# Side chains at the interface of a minibinder and a carrier domain

The target was a carrier domain-containing protein from Actinomycetes, possibly a single domain of it: MNRTDLIKAISVALAEVMQREYPDLAEDTRLFEDLHLDSTSILTLLMALEDAVGIEVDPENLVMDSFRTVGTLADYLEANREVTV

The starting design was a 92-residue minibinder: SNWERRLRDLYRRIFAAFREVVEALSEEDPSVSFSLRRFTIFLRYILLGEVLNPEEARLVDPRVVRIMRERYGDEIEELRELFERFERALFQ

A model of the two together, with the target as the first chain:
């Protein structure tokens, strides 16, 4: 799955969690400040992404930097996808 | 790590339970329905003790809350503890 596909998956999962459309989600969009996610939304989003991407994410470092922006979330998914494969 | 794996497993168990309870109630009351947003708001209410605004409060059915507490109270309390660790990891 390439990065464009990951950003699309994030957009789809966000739409399900927040019940809003995110058609052209920028990588620098801030999850908390711009999209108003909270900790429960982040965990729900992560679980939806595990299902959509078809991987089991078992993160050791669930820190703020991983969930700052759409781009850092995509980086996180790429890193955990590579470990799983 | 062990606690992150337990968080994930317990979160998914509570998610499945919530969905099952909601679906059973929705057979009799169409205003009760499942969505990821409703589950997320349920968690904010039950785990974080948040006071929900009126729009959000309509998305959390008191019958669902009661059944979840009765059947899964111990699991919900463990999830609360793990969720506090998750929040610290996110914001530290």
């Amino acid at each position: 799955m390439n990065r464009t596909d990951l950003i699309k998956a994030i957009s789809v999962a966000l739409a399900e969690v927040m019940q809003r459309e995110y058609p052209d989600l920028a990588e620098d969009t801030r999850l908390f400040e711009d999209l108003h996610l909270d900790s429960t939304s982040i965990l729900t989003l992560l679980m939806a992404l595990e299902d959509a991407v078809g991987i089991e994410v078992d993160p050791e470092n669930l820190v703020m930097d991983s969930f700052r922006t759409v781009g850092t979330l995509a980086d996180y998914l790429e890193a955990n996808r590579e470990v799983t494969v | 790590s062990n606690w992150e794996r337990r968080l994930r497993d317990l979160y998914r168990r509570i998610f499945a339970a919530f969905r099952e309870v909601v679906e059973a109630l929705s057979e009799e009351d169409p205003s009760v329905s499942f969505s990821l947003r409703r589950f997320t708001i349920f968690l904010r209410y039950i785990l974080l003790g948040e006071v929900l605004n009126p729009e959000e409060a309509r998305l959390v059915d008191p019958r669902v809350v009661r059944i979840m507490r009765e059947r899964y109270g111990d699991e919900i309390e463990e999830l609360r503890e793990l969720f506090e660790r998750f929040e610290r990891a996110l914001f530290q």

The site centred on the target helix running through Ser39, Thr40, Leu43, Thr44 and Met47. Around it lay the target's acidic Glu16, Asp38, Glu50 and Asp51 and its nonpolar Phe32, Pro59 and Met64. The binder faced this surface with helices 1, 2 and 4.

All structures and binding changes here were computed, not measured, and reflect how a structure prediction model rated each variant's interface. Each variant was made from the best design so far and compared with it.

## Helix 2 and the loop after it

The first variant was L36R/R37Y, in helix 2. Binder Leu36 had rested on target Glu16 and Thr44, while binder Arg37 had touched target Gln19 and hydrogen-bonded to the backbone of target Met18. Our model estimated that the pair greatly boosted binding, and it was carried forward.

The new Arg36 formed salt bridges with target Glu16 and Asp51. Binder Tyr37 lay across target Val17, Met18 and Gln19, with a backbone-to-backbone hydrogen bond to Glu16. A positive charge between two acids and a broad ring against the target's chain both plausibly helped, but their shares could not be separated.

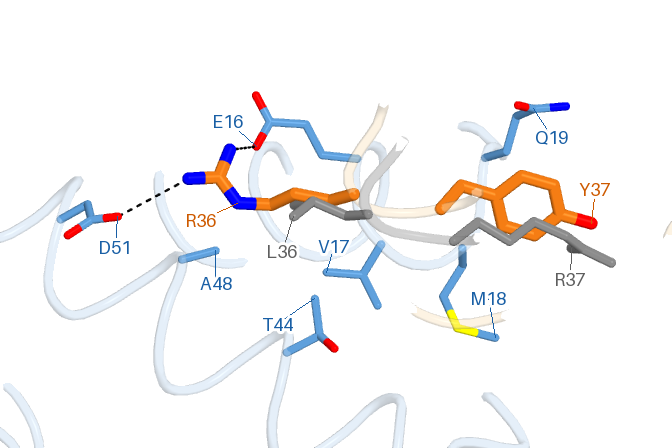
L36R/R37Y, with old side chains in gray, new ones in orange and target residues, including Glu16, Val17, Gln19 and Asp51, in blue. Each close-up shows one of several predicted models, with close polar atoms joined by dashes; the description keeps to bonds found in a majority of the models.

L52R replaced a binder loop leucine that had no consistent contact with the target. On a quick pass, the prediction was that it helped binding, and it joined the best design so far.

The new Arg52 formed a salt bridge with target Asp38, and binder Arg44 regained one with the same acid. In the starting design, the binder's Glu50 had sat near that aspartate, so added positive charge may also have offset some repulsion.

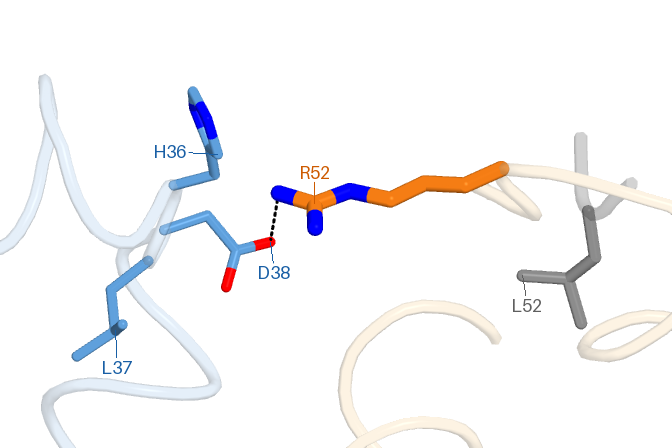
L52R beside target His36, Leu37 and Asp38, with the old binder laid onto the new pose.

E4H/Y37I changed binder Glu4, which touched target Pro59 from helix 1, and binder Tyr37, which covered target Val17 through Gln19. With these replacements, affinity was expected to decrease sharply, and neither was kept.

The new His4 touched target Asp58 and Pro59. Binder Ile37 still reached target Val17 and Gln19 but lost Met18 and the backbone bond to Glu16. A side chain branched close to the backbone may have fitted this stretch poorly, although the histidine could also have contributed.

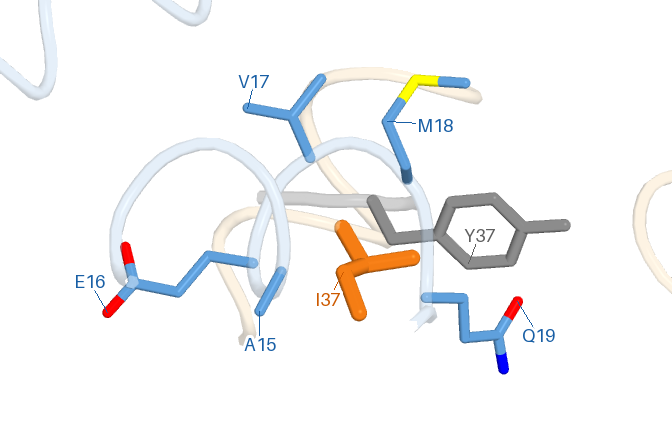
Y37I beside target residues Ala15 through Gln19.

R52P put proline in place of the loop arginine paired with target Asp38. The model estimated that this diminished binding, so Arg52 stayed in the binder.

Proline made no lasting contact with the target. Since both leucine and proline fared worse than arginine here, the missing salt bridge was the simplest explanation, though proline may also have constrained the loop.

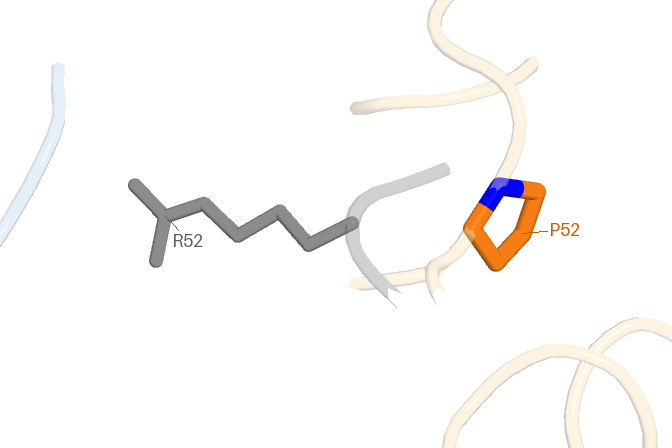
R52P, with the old binder laid onto the new pose and no target residue near enough to draw.

## Around target Asp38 and Ser39

F83M/F91A replaced two rings in helix 4. Binder Phe83 had lain against target Ser39, Thr40 and Leu43, and binder Phe91 against target Phe32, Ser39 and Met64. At a first look, the pair seemed binding-neutral in the model, and it was not adopted.

The new Met83 reached the same residues as the ring had, suggesting that a flexible nonpolar chain could fill that space. Binder Ala91 no longer engaged the target, so the packing at this end of the helix appeared dispensable.

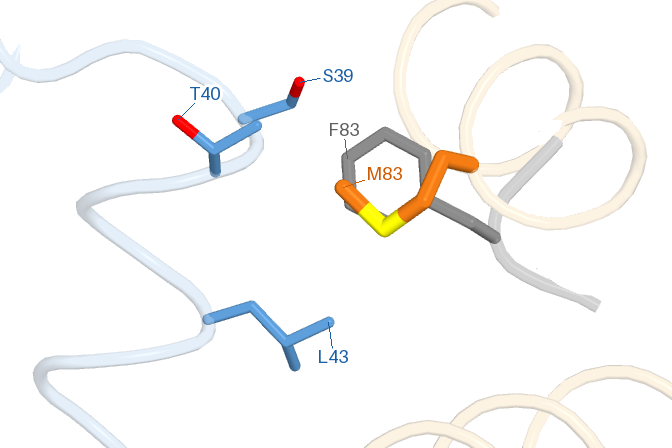
F83M against target Ser39, Thr40 and Leu43.

R44K exchanged one positive side chain for another in helix 2, where binder Arg44 had paired with target Asp38 and leaned on target Thr40. With lysine there, affinity was predicted to decrease, and the arginine was retained.

Binder Lys44 kept the salt bridge but lost target Thr40, and binder Arg52 lost its own bridge to target Asp38. Charge alone was apparently insufficient. Arginine's flat, branched tip may have supported the surrounding contacts better than lysine's single amine.

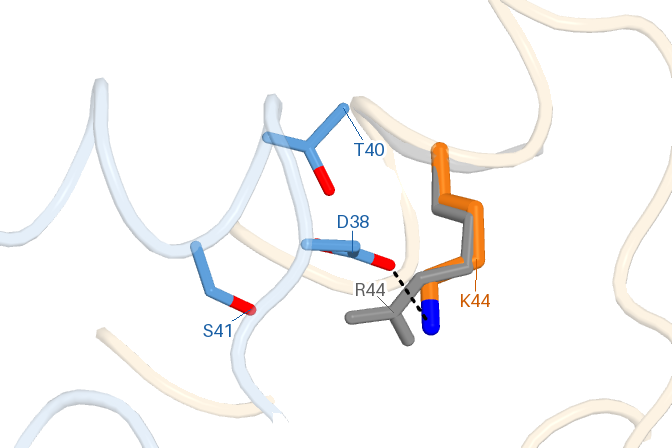
R44K near target Asp38, Thr40 and Ser41.

E87N shortened and neutralized a helix 4 glutamate that touched and hydrogen-bonded to target Ser39. Our model estimated that binding hardly changed, and the best design so far stood.

The new Asn87 kept a hydrogen bond to that serine. A hydroxyl can pair with either an amide or a carboxylate, so the negative charge probably mattered little.

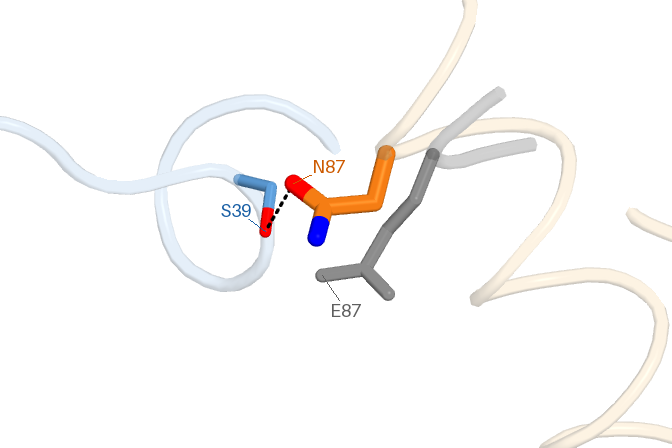
E87N beside target Ser39.

L90Y/F91R altered the end of helix 4. Binder Leu90 had nestled among target Phe32, Ser39, Ile42 and Phe67, while binder Phe91 had met target Phe32, Ser39 and Met64. A quick reading of the prediction suggested that the pair hurt binding, and it was set aside.

The new Tyr90 touched only target Phe32 and Met64, and Arg91 found no steady partner. Because the binder had tolerated losing Phe91 before, suspicion fell on the bulky tyrosine fitting leucine's nonpolar niche poorly. A cost from the arginine could not be excluded.

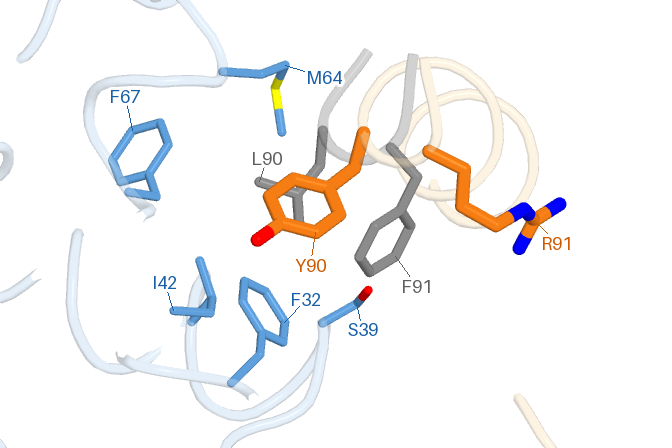
L90Y/F91R among target Phe32, Ser39, Ile42, Met64 and Phe67.

## Facing target Met47 and the stretch from Glu16 to Gln19

R12Y replaced a helix 1 arginine that formed salt bridges with target Glu50 and Asp51. With this replacement, affinity was expected to stay about where it was, and the binder kept Arg12.

The tyrosine lay on target Met47 and hydrogen-bonded to its backbone and to target Glu50. These contacts may have made up for the lost salt bridges.

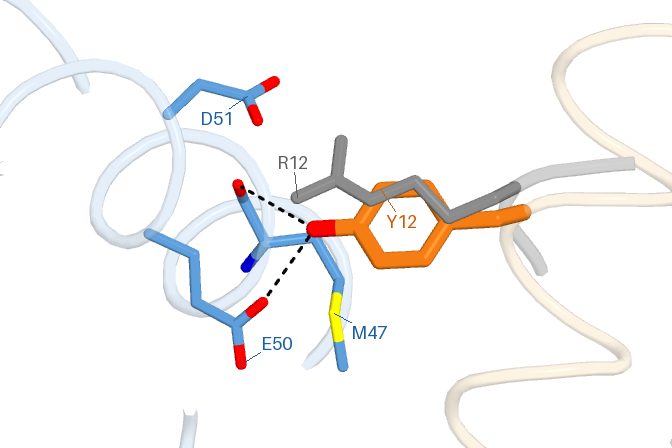
R12Y near target Met47, Glu50 and Asp51.

Y37W enlarged the helix 2 ring that covered target Val17, Met18 and Gln19. The model estimated essentially no change in binding, so tyrosine remained.

Tryptophan preserved that packing and the backbone bond to target Glu16. The position seemed to suit an aromatic face, with no particular need for tyrosine's hydroxyl.

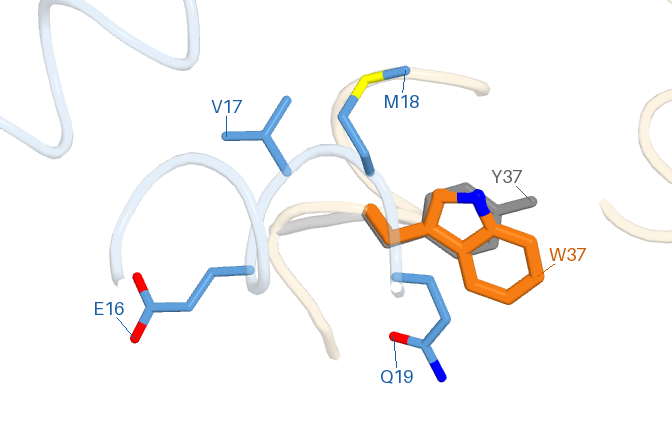
Y37W against target Glu16, Val17, Met18 and Gln19.

R12L/Y37R removed the binder arginine paired with target Glu50 and Asp51, and returned the ring over target Val17 through Gln19 to its starting arginine. On a quick pass, the pair seemed to hurt predicted binding badly, and it was dropped.

The new Leu12 touched target Met47 but, unlike tyrosine, offered no polar bonds in exchange for the salt bridges. Binder Arg37 touched only target Gln19. As in the Ile37 variant, a large decline accompanied loss of the ring and the backbone bond, though neither variant isolated that position.

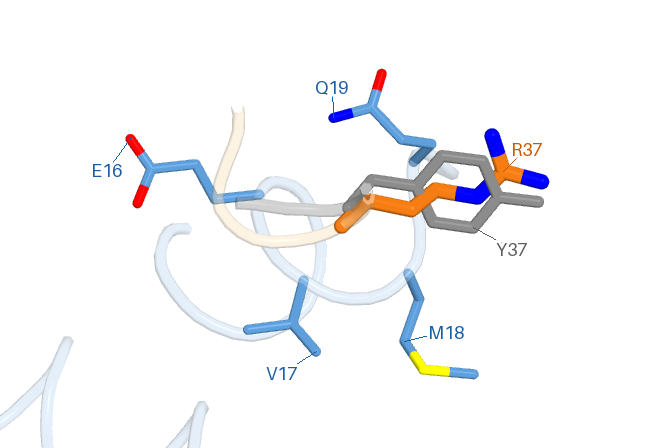
Y37R beside target Glu16 through Gln19.

## The centre of the site

L43R/R44N changed neighbours in helix 2. Binder Leu43 and Arg44 had both pressed on target Thr40, and the arginine had also paired with target Asp38. With both replaced, affinity was predicted to fall steeply, and the variant was not kept.

The new Arg43 hydrogen-bonded to target Thr40 and Ser41, while Asn44 made no stable contact. The binder shifted on the target, and helix 1 lost contacts with target Pro59, Thr44 and Asp51. Moving the positive charge one position along the helix may have disturbed the whole fit.

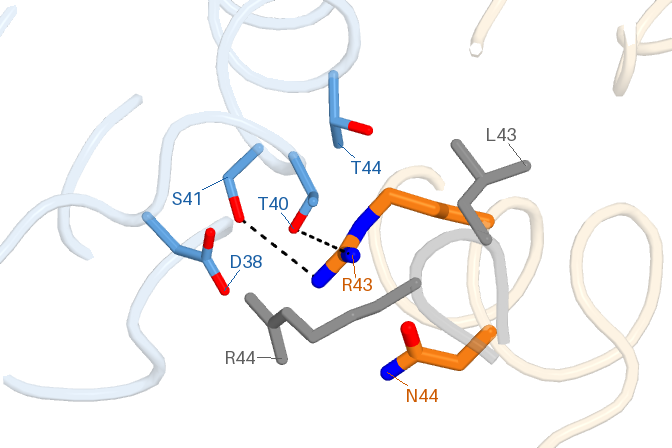
L43R/R44N near target Asp38, Thr40, Ser41 and Thr44.

Y11V/R44H replaced binder Tyr11, which spread from helix 1 over target Leu43, Thr44 and Met47, along with the arginine facing target Asp38 and Thr40. Our model estimated that binding stayed much the same, and the best design so far was unchanged.

The new Val11 only grazed the target, but binder Phe15 and Phe39 gained contacts with target Met47 and Thr44, respectively, perhaps compensating. Binder His44 hydrogen-bonded to target Asp38 and still touched target Thr40. That combination, which lysine and asparagine had lacked, may have mattered more than a full charge.

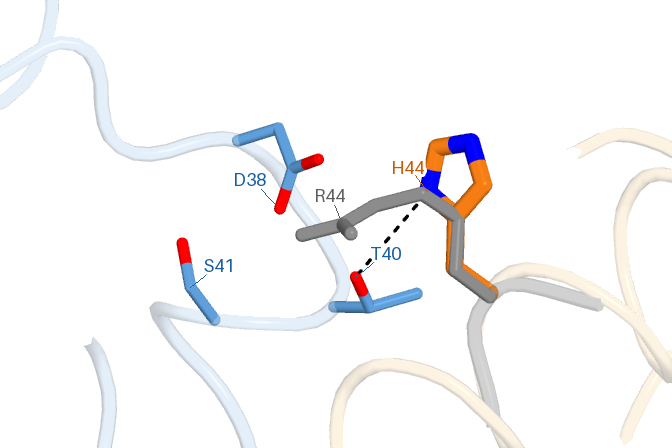
R44H beside target Asp38, Thr40 and Ser41.

## The flanks near target Met64, Pro59 and Asp38

F91T put a small polar residue in place of the helix 4 ring that met target Phe32, Ser39 and Met64. At a first look, it seemed neutral for predicted binding, and it was not carried forward.

The threonine merely brushed target Met64. This single replacement supported the inference that the ring added little despite its contacts.

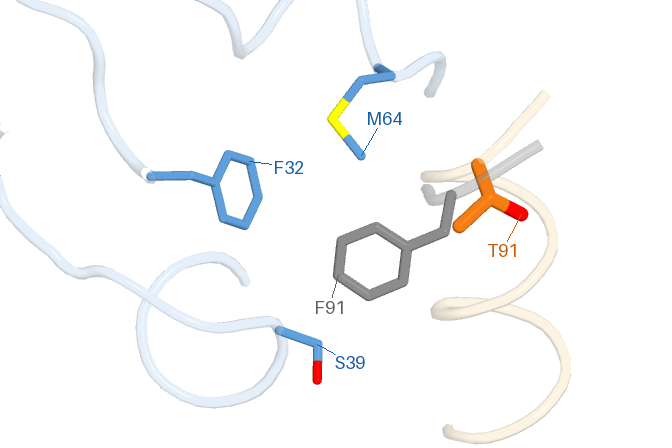
F91T near target Phe32, Ser39 and Met64.

E4T/E87I replaced two binder glutamates, one resting on target Pro59 and the other hydrogen-bonded to target Ser39. With this pair, affinity was expected to hold roughly steady, and neither replacement was adopted.

The new Thr4 touched target Pro59 and Glu60. Binder Ile87 stayed against target Ser39 without a hydrogen bond, which suggested that the bond was optional, unless the two changes offset each other.

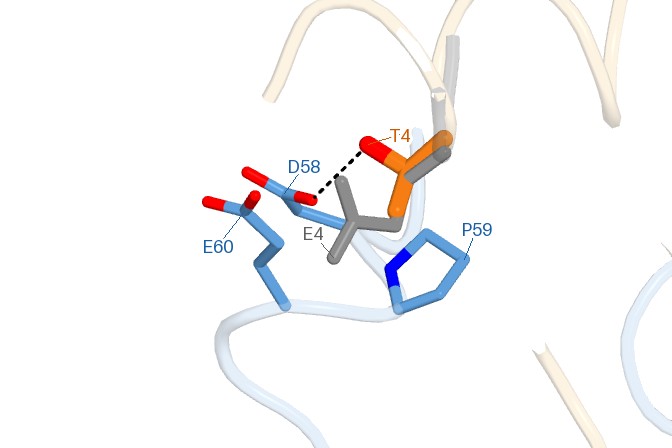
E4T beside target Asp58, Pro59 and Glu60.

E4M gave helix 1 a long nonpolar side chain where glutamate had touched target Pro59. The model estimated that it boosted binding, and this variant became the best design so far.

Methionine kept that contact and also reached target Val57, while binder Arg8 gained packing on target Met47 and lost a salt bridge to target Glu56. The likely benefit was fuller cover of a nonpolar patch, which would suit charged glutamate poorly and which the shorter threonine had not spanned.

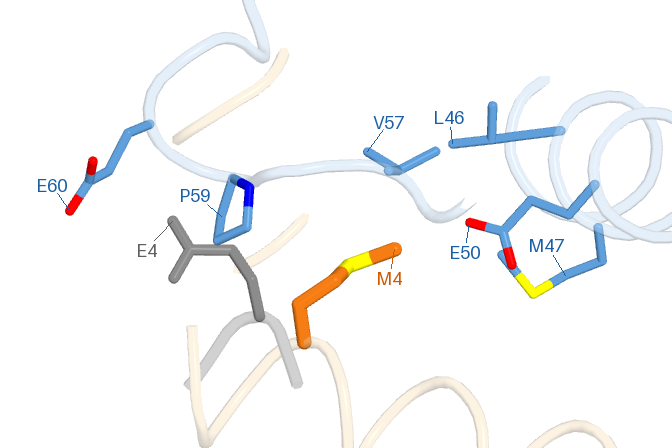
E4M among target residues including Leu46, Met47, Val57 and Pro59.

R44Y placed a large ring where the helix 2 arginine had paired with target Asp38 and touched target Thr40. A quick reading of the prediction suggested that it hurt binding severely, so arginine stayed.

Tyrosine touched both residues but formed neither a salt bridge nor a hydrogen bond with the aspartate. The binder's own Thr40 also lost its packing against target Thr40 and Ser41. The ring probably covered the acid without satisfying it and crowded the neighbouring contacts.

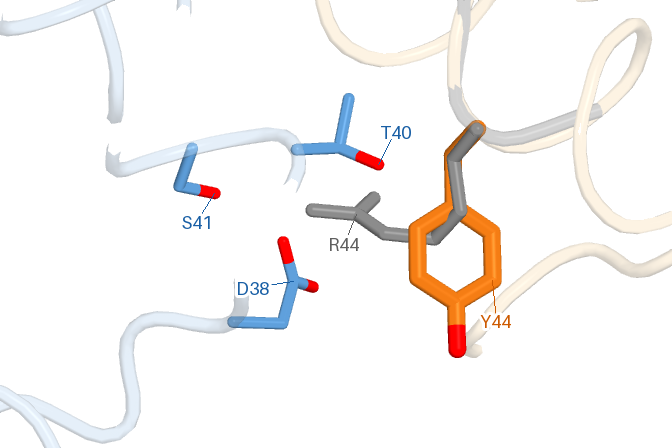
R44Y against target Asp38, Thr40 and Ser41.

## The whole interface

The best design overall carried E4M/L36R/R37Y/L52R. Its interface was modelled with confidence, and its predicted binding was far better than that of the start.

Its sequence was: SNWMRRLRDLYRRIFAAFREVVEALSEEDPSVSFSRYRFTIFLRYILLGEVRNPEEARLVDPRVVRIMRERYGDEIEELRELFERFERALFQ

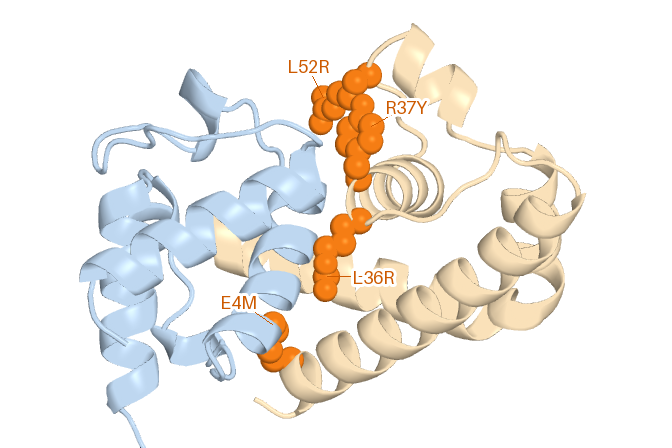
The whole final complex, with the target in pale blue, the binder in pale orange and side chains that differ from the start as orange spheres.

The predictions favored a binder that met the target's acids with well-placed partners and covered the nonpolar patches beside them. At target Asp38, that meant binder Arg52 plus a residue at 44 able both to bond to the acid and to rest on target Thr40: arginine, or histidine in one paired variant. Near target Glu16, they favored binder Arg36 together with tyrosine or tryptophan at 37. Methionine suited binder position 4, and the best designs kept the leucines at 43 and 90.

Binder positions 83, 87 and 91 were more forgiving, and position 12 accepted a tyrosine that kept polar bonds to the target. The predictions argued against proline at binder position 52 and lysine or tyrosine at 44. With less certainty, because the replacements came in pairs, they also argued against giving up the ring at 37, putting tyrosine at 90, or moving the arginine from 44 to 43.